Q: The target is dTTP/UTP pyrophosphatase from Gammaproteobacteria: MNAPLILASTSPRRRTLLGQLGIDFTVADAGVDEFQLDGESPGDMTARLAREKAAAVYRRMGPHVRVLGGDTTVSIAEKALGKPRDHRDAVAMLEQLSGATHAVYSAVTLCDDRGCRSLISRTDVTFRELHADEIERYCLSGDPYDKAGGYGIQSGAAGFVTQIEGSYTGVIGLPLWQTHQLIFSLPARS

The starting minibinder is: MKLPIEVDENGDELTFPRENYDRYDKDPEFQKQFNAWLIRGAPGSPDRFRMRVEGDFVIFRRLDD

In silico complex, binder last:
Amino acid sequence: MNAPLILASTSPRRRTLLGQLGIDFTVADAGVDEFQLDGESPGDMTARLAREKAAAVYRRMGPHVRVLGGDTTVSIAEKALGKPRDHRDAVAMLEQLSGATHAVYSAVTLCDDRGCRSLISRTDVTFRELHADEIERYCLSGDPYDKAGGYGIQSGAAGFVTQIEGSYTGVIGLPLWQTHQLIFSLPARS
Amino acid sequence: MKLPIEVDENGDELTFPRENYDRYDKDPEFQKQFNAWLIRGAPGSPDRFRMRVEGDFVIFRRLDD
Repeated sequence: MNAPLILASTSPRRRTLLGQLGIDFTVADAGVDEFQLDGESPGDMTARLAREKAAAVYRRMGPHVRVLGGDTTVSIAEKALGKPRDHRDAVAMLEQLSGATHAVYSAVTLCDDRGCRSLISRTDVTFRELHADEIERYCLSGDPYDKAGGYGIQSGAAGFVTQIEGSYTGVIGLPLWQTHQLIFSLPARS
Repeated sequence: MKLPIEVDENGDELTFPRENYDRYDKDPEFQKQFNAWLIRGAPGSPDRFRMRVEGDFVIFRRLDD
């Protein structure tokens, strides 16, 4: 059917989600430094990093493969929130998200011998007001420190969320409708 | 914890007890059922949902646009 597919991510969440589409693939580490550029919006950063991850693996493994890259960014007040550096940073992030609606951008890029094509999702996530004790307890759990924005929607922070509008799988780490469109519905570039 | 999840007759709305929501990563059977529902729309339709908490329940509704 098509060239072999490689997921340019070591994220277990992305691997699990991609597997749910019933697609055979292998995994490769992208090895890309994840920095926000001066003046770059969170959405633009997300799209750029997804493209860079796919392109890096494609340069290494192509031209006879397809490479899917992804990136996910939590944004509030037009600022990207990265992974917390330590406990104090995690608490500060959760305090910012408390009682507010924030955006989660999740982008995917497919690279092959005809170029790279990208799609992005934006999801609005609303937290209830969070009590200081529950923020502290969550941040001591260890859950925040490998996740943008300091929380995982499918873990101990699930109960913080009161509303979502957008792509739930995008918030987890791989927007499956966009991924499906890239892999199956969008034609190879003519 | 078999089947705390209820799906409406059209498959558009999924409901489960609020207390199960924060156990997602600790309950593989719940994960399997919920993810299966999420994905059923992905191959041919937008992956857009509205989720809200109403009383003792979490409600996901698939959006058609």

A: All structures and effects on binding here are computed predictions, presumably reasonable but not measured.

Q: Would lysine in place of the binder's Leu38 make a stronger or a weaker candidate?

A: Much weaker, the prediction suggests. Leu38, in the second helix, rests against target Tyr168, and with lysine the binder has no reliable pose. A charge probably suits this hydrophobic contact poorly.

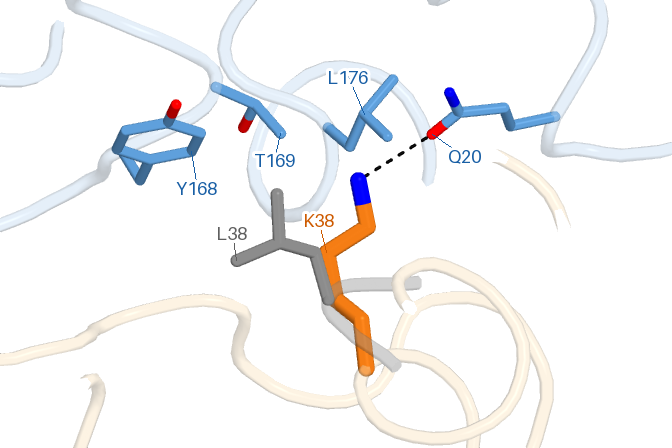
Lysine (orange) in place of binder Leu38 (gray), with target Tyr168, Thr169 and Leu176 in blue. Only one of the repeated predictions is pictured each time, with dashes for its possible hydrogen bonds; the text counts only contacts that most of the models share.

Q: Is alanine in place of Asp47 predicted to bind more strongly?

A: No, it is predicted to bind more weakly. This loop aspartate hydrogen-bonds to target Ser167 and Thr169 and touches Trp177. Alanine's side chain cannot make those bonds, and the binder's placement becomes uncertain.

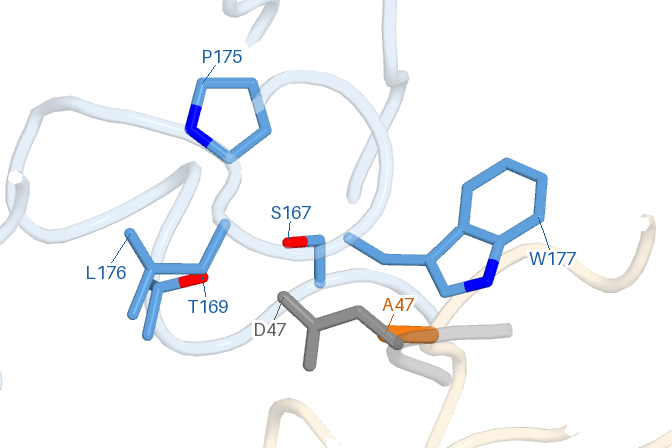
Alanine in place of binder Asp47, with target Ser167, Thr169 and Trp177.

Q: Does phenylalanine in place of Tyr24 damage the interface?

A: No, predicted binding benefits greatly, and this becomes the parent for further edits. The loop residue gives up a hydrogen bond to target Gln154 but still lies against it and now reaches Ala158, while binder Phe60 gains target Ile164. Shedding the hydroxyl may let the ring settle more snugly.

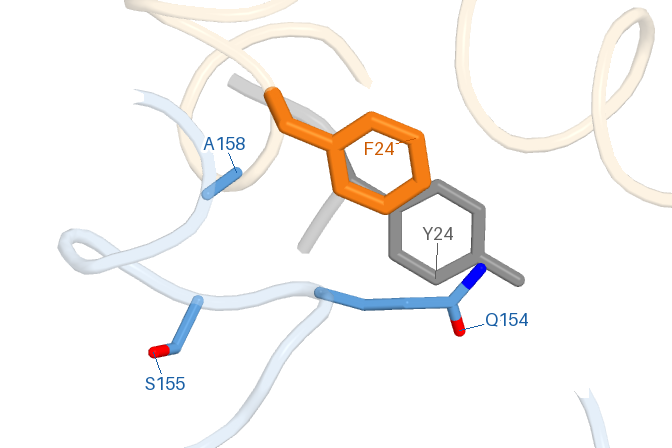
Phenylalanine in place of binder Tyr24, with target Gln154, Ser155 and Ala158.

Q: What is the expected affinity change with glutamine in place of Arg18?

A: A decrease is expected. Arg18, in the first helix, sits near the like charge of target Arg128, so relief might seem likely. But glutamine finds no lasting partner, and binder Arg48 loses contact with target Gly166. The contacts do not fully explain the decline.

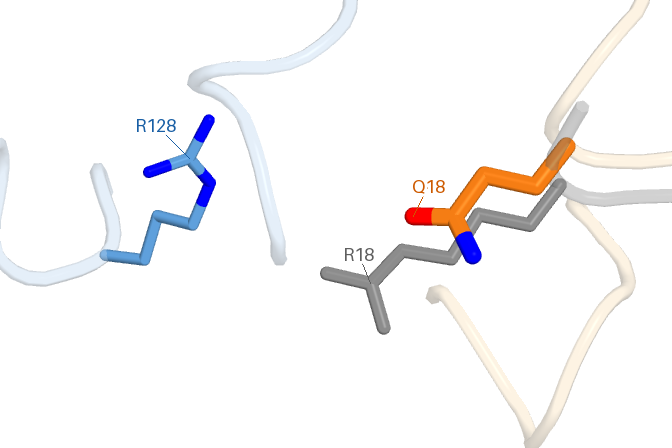
Glutamine in place of binder Arg18, with target Arg128.

Q: Good or bad for binding: leucine in place of Gly44?

A: Neither, as modelled, so the parent stays. The glycine's backbone hydrogen-bonds to target Trp177 and His180, whereas leucine makes no consistent contact. Those loop bonds appear dispensable.

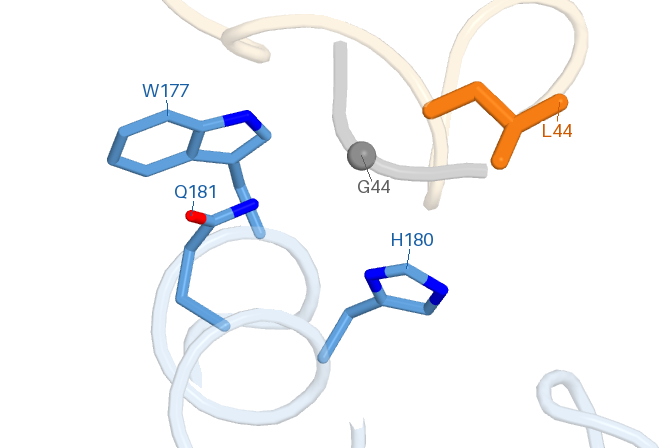
Leucine in place of binder Gly44, with target Trp177 and His180.

Q: Is weaker binding expected with tyrosine in place of Arg18, asparagine in place of Asp25 and methionine in place of Gly44?

A: Yes, far weaker binding is predicted. In the parent, Arg18 lies near target Arg128, the loop's Asp25 touches target Ser155, and Gly44 makes its backbone bonds. The candidate has no dependable pose, and no single edit can be blamed.

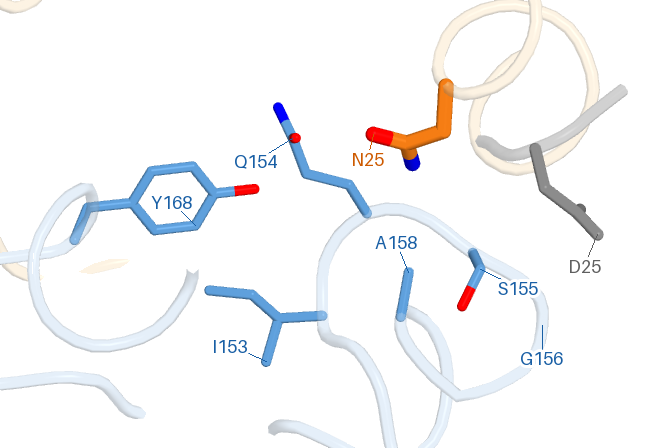
Asparagine in place of binder Asp25, with target Gln154, Ser155 and Gly156.

Q: Would tyrosine in place of Phe34, histidine in place of Asp47 and arginine in place of Val53 make a stronger or a weaker candidate?

A: Much weaker, by prediction, with no convincing placement. Phe34, in the second helix, meets target Tyr168; Asp47 bonds to target Ser167, Thr169 and the Leu176 backbone; and Val53, in the second strand, pairs with target Thr162. Added polarity at two packing positions may hurt, but the effects cannot be separated.

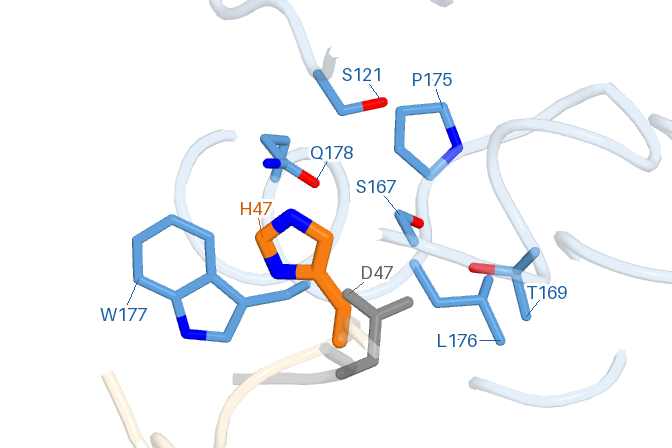
Histidine in place of binder Asp47, overlaid on the parent's pose, with target Ser167, Thr169 and Leu176.

Q: Is phenylalanine in place of Met51 predicted to bind more strongly?

A: No, predicted binding is much weaker. This second-strand residue keeps its backbone bond to target Ile164 and most of its packing, losing Gln163. Binder Arg18 gains a bond to the backbone of target Gly159, but Phe24 loses target Ala158 and Arg48 loses target Gly166. Perhaps the rigid ring shifts the binder where flexible methionine adapts.

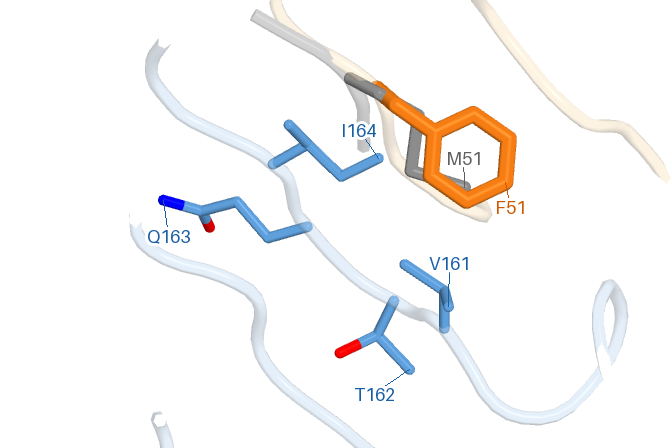
Phenylalanine in place of binder Met51, with target Val161 through Ile164.

Q: Do valine in place of Thr15, tyrosine in place of Phe24 and lysine in place of Pro46 damage the interface?

A: Yes, modelled binding suffers. Position 15, in the first strand, has no stable contact either way, and loop position 46 keeps touching target Trp177. Tyr24 loses target Ala158 and Phe60 loses target Ile164, reversing the earlier gains, which makes the hydroxyl a suspect. Binder Asn35 and Arg48 also lose contacts.

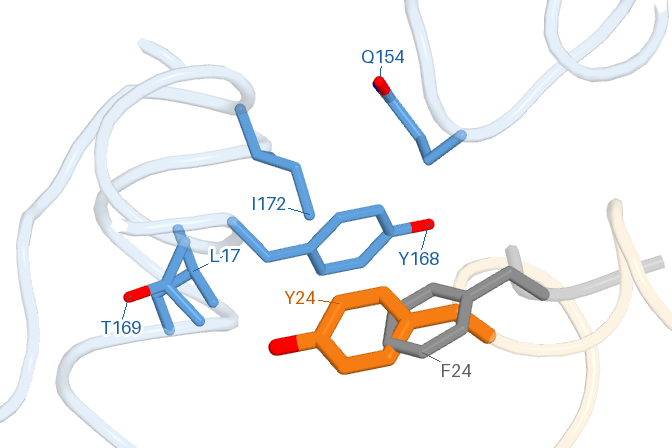
Tyrosine in place of binder Phe24, the parent overlaid on the new pose, with target Gln154 and Tyr168.

Q: What affinity change is expected with tryptophan in place of Tyr21, leucine in place of Pro43 and lysine in place of Pro46?

A: A predicted increase, and all three edits pass into the new parent. In the first helix, Tyr21 touches only target Ala158; tryptophan adds target Tyr168 and hydrogen bonds to the backbone of Ala158 and Val161. Leu43 extends its loop's contact from target His180 to Leu21 and Leu176, while Lys46 keeps target Trp177. Other contacts shift too, so the credit cannot be assigned.

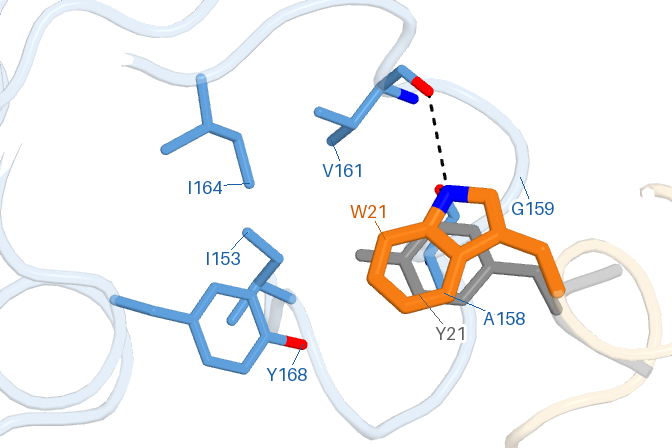
Tryptophan in place of binder Tyr21, with target Ala158, Val161 and Tyr168.

Q: Good or bad for binding: glycine in place of Asp47?

A: Good, as computed, and it is carried forward. The bonds to target Ser167 and Thr169 vanish and glycine only grazes the surface, though binder Arg48 regains target Gly166. Since alanine fares worse in an earlier parent, the benefit may come from glycine's backbone freedom or the altered loop around it.

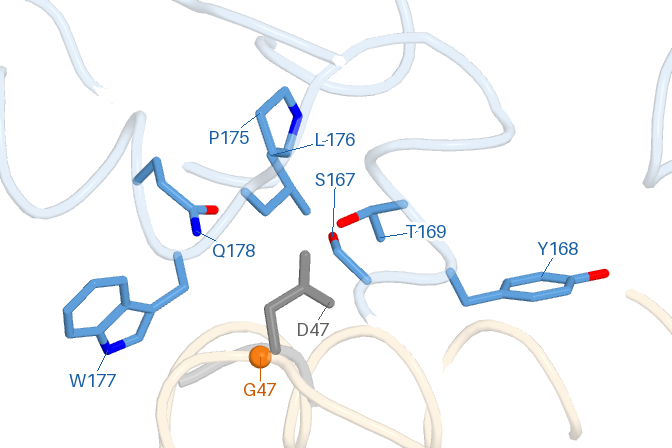
Glycine in place of binder Asp47, with target Ser167, Thr169 and Trp177.

Q: Is weaker binding expected, relative to the parent, with glycine in place of Leu43?

A: Yes, a large drop is predicted. Leucine covers target Leu21, Leu176 and His180, while glycine merely brushes target Trp177, which binder Lys46 no longer contacts. This largely hydrophobic patch seems to need a side chain over it.

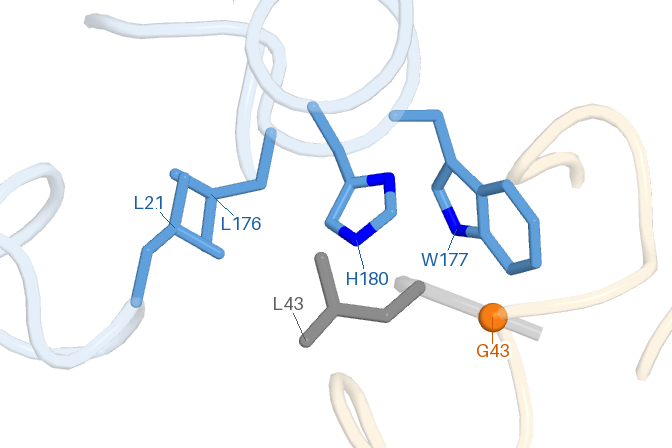
Glycine in place of binder Leu43, with target Leu21, Leu176 and His180.

Q: Would asparagine in place of Phe24 make a stronger or a weaker candidate?

A: Weaker, according to the prediction. The ring's packing against target Gln154 and Ala158 gives way to glancing contacts. Binder Trp21 also loses its bond to target Val161, and Phe60 loses target Ile164. Asparagine is probably too small and polar here.

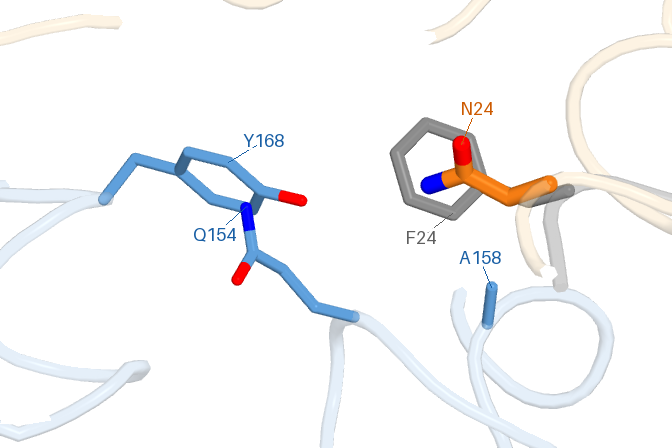
Asparagine in place of binder Phe24, with target Gln154, Ala158 and Tyr168.

Q: Is tyrosine in place of Phe49 predicted to bind more strongly?

A: No, predicted binding is comparable, and the parent stays. Either residue joins the second strand to target Gly166 through a backbone hydrogen bond, and the hydroxyl adds no contact.

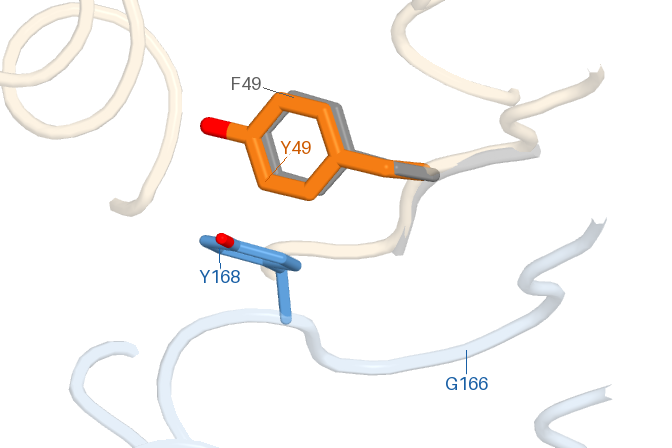
Tyrosine in place of binder Phe49, with target Gly166 and Tyr168.

Q: Does leucine in place of Phe49 damage the interface?

A: No, it is expected to benefit binding, and this becomes the parent. Leucine keeps the backbone bond and adds packing against target Tyr168, although binder Leu43 loses target Leu176. The smaller, branched side chain may fit beside that tyrosine better than either ring.

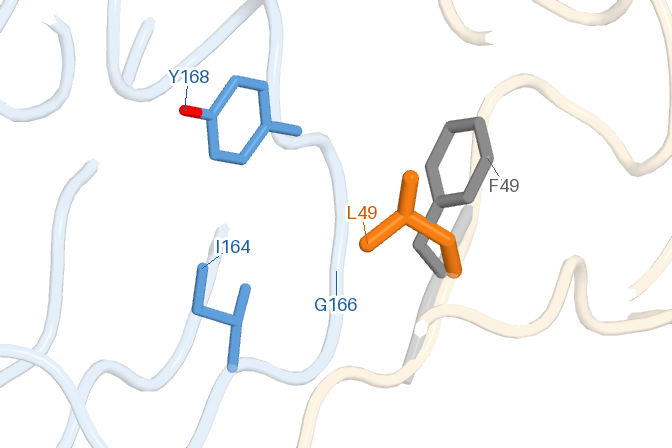
Leucine in place of binder Phe49, with target Ile164, Gly166 and Tyr168.

Q: What affinity change is expected with glutamate in place of Arg18, phenylalanine in place of Leu43 and methionine in place of Arg50?

A: A large predicted decrease. Glu18 forms no lasting pair with target Arg128. In the second strand, Met50 trades a salt bridge with target Glu165 for packing against it and Gln163. Phe43 adds target Leu21 and Leu176, yet binder Trp21 loses target Val161 and Tyr168. Losing the arginines plausibly hurts, though the edits are not separated here.

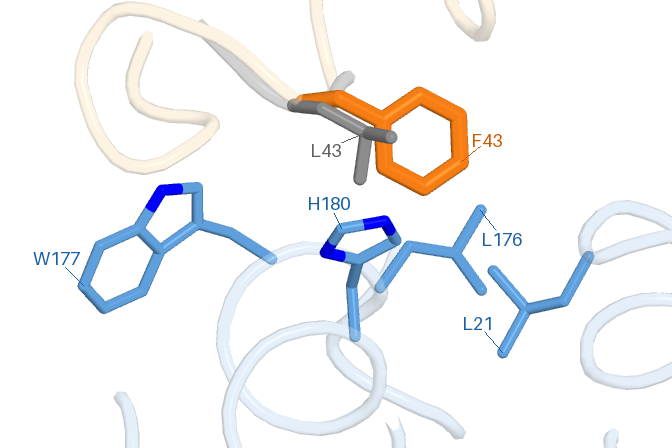
Phenylalanine in place of binder Leu43, with target Leu21, Leu176 and His180.

Q: Which candidate is best overall?

A: The one carrying Trp21, Phe24, Leu43, Lys46, Gly47 and Leu49, which has a confidently modelled interface and is predicted to bind far better than the start: MKLPIEVDENGDELTFPRENWDRFDKDPEFQKQFNAWLIRGALGSKGRLRMRVEGDFVIFRRLDD

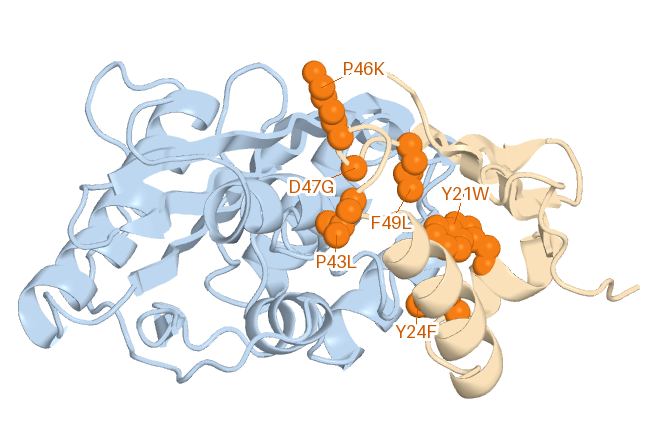
The final complex, with the target pale blue, the binder pale orange and the changed side chains as orange spheres.

Q: What does this target want from a binder?

A: The predictions favor a strand whose positions 49, 51 and 53 pair with the backbone of target Gly166, Ile164 and Thr162, with leucine at 49 and methionine at 51. Binder Trp21, Phe34, Leu38, Leu49 and Phe60 surround target Tyr168 with hydrophobic surface, while binder Arg48 and Arg50 form salt bridges to target Glu165.

Elsewhere on the binder, they favor phenylalanine at 24, a hydrophobic side chain at 43, glycine at 47 in the edited loop and, for unclear reasons, arginine at 18. They disfavor lysine at 38, polar groups at 24, phenylalanine at 51 and glycine at 43.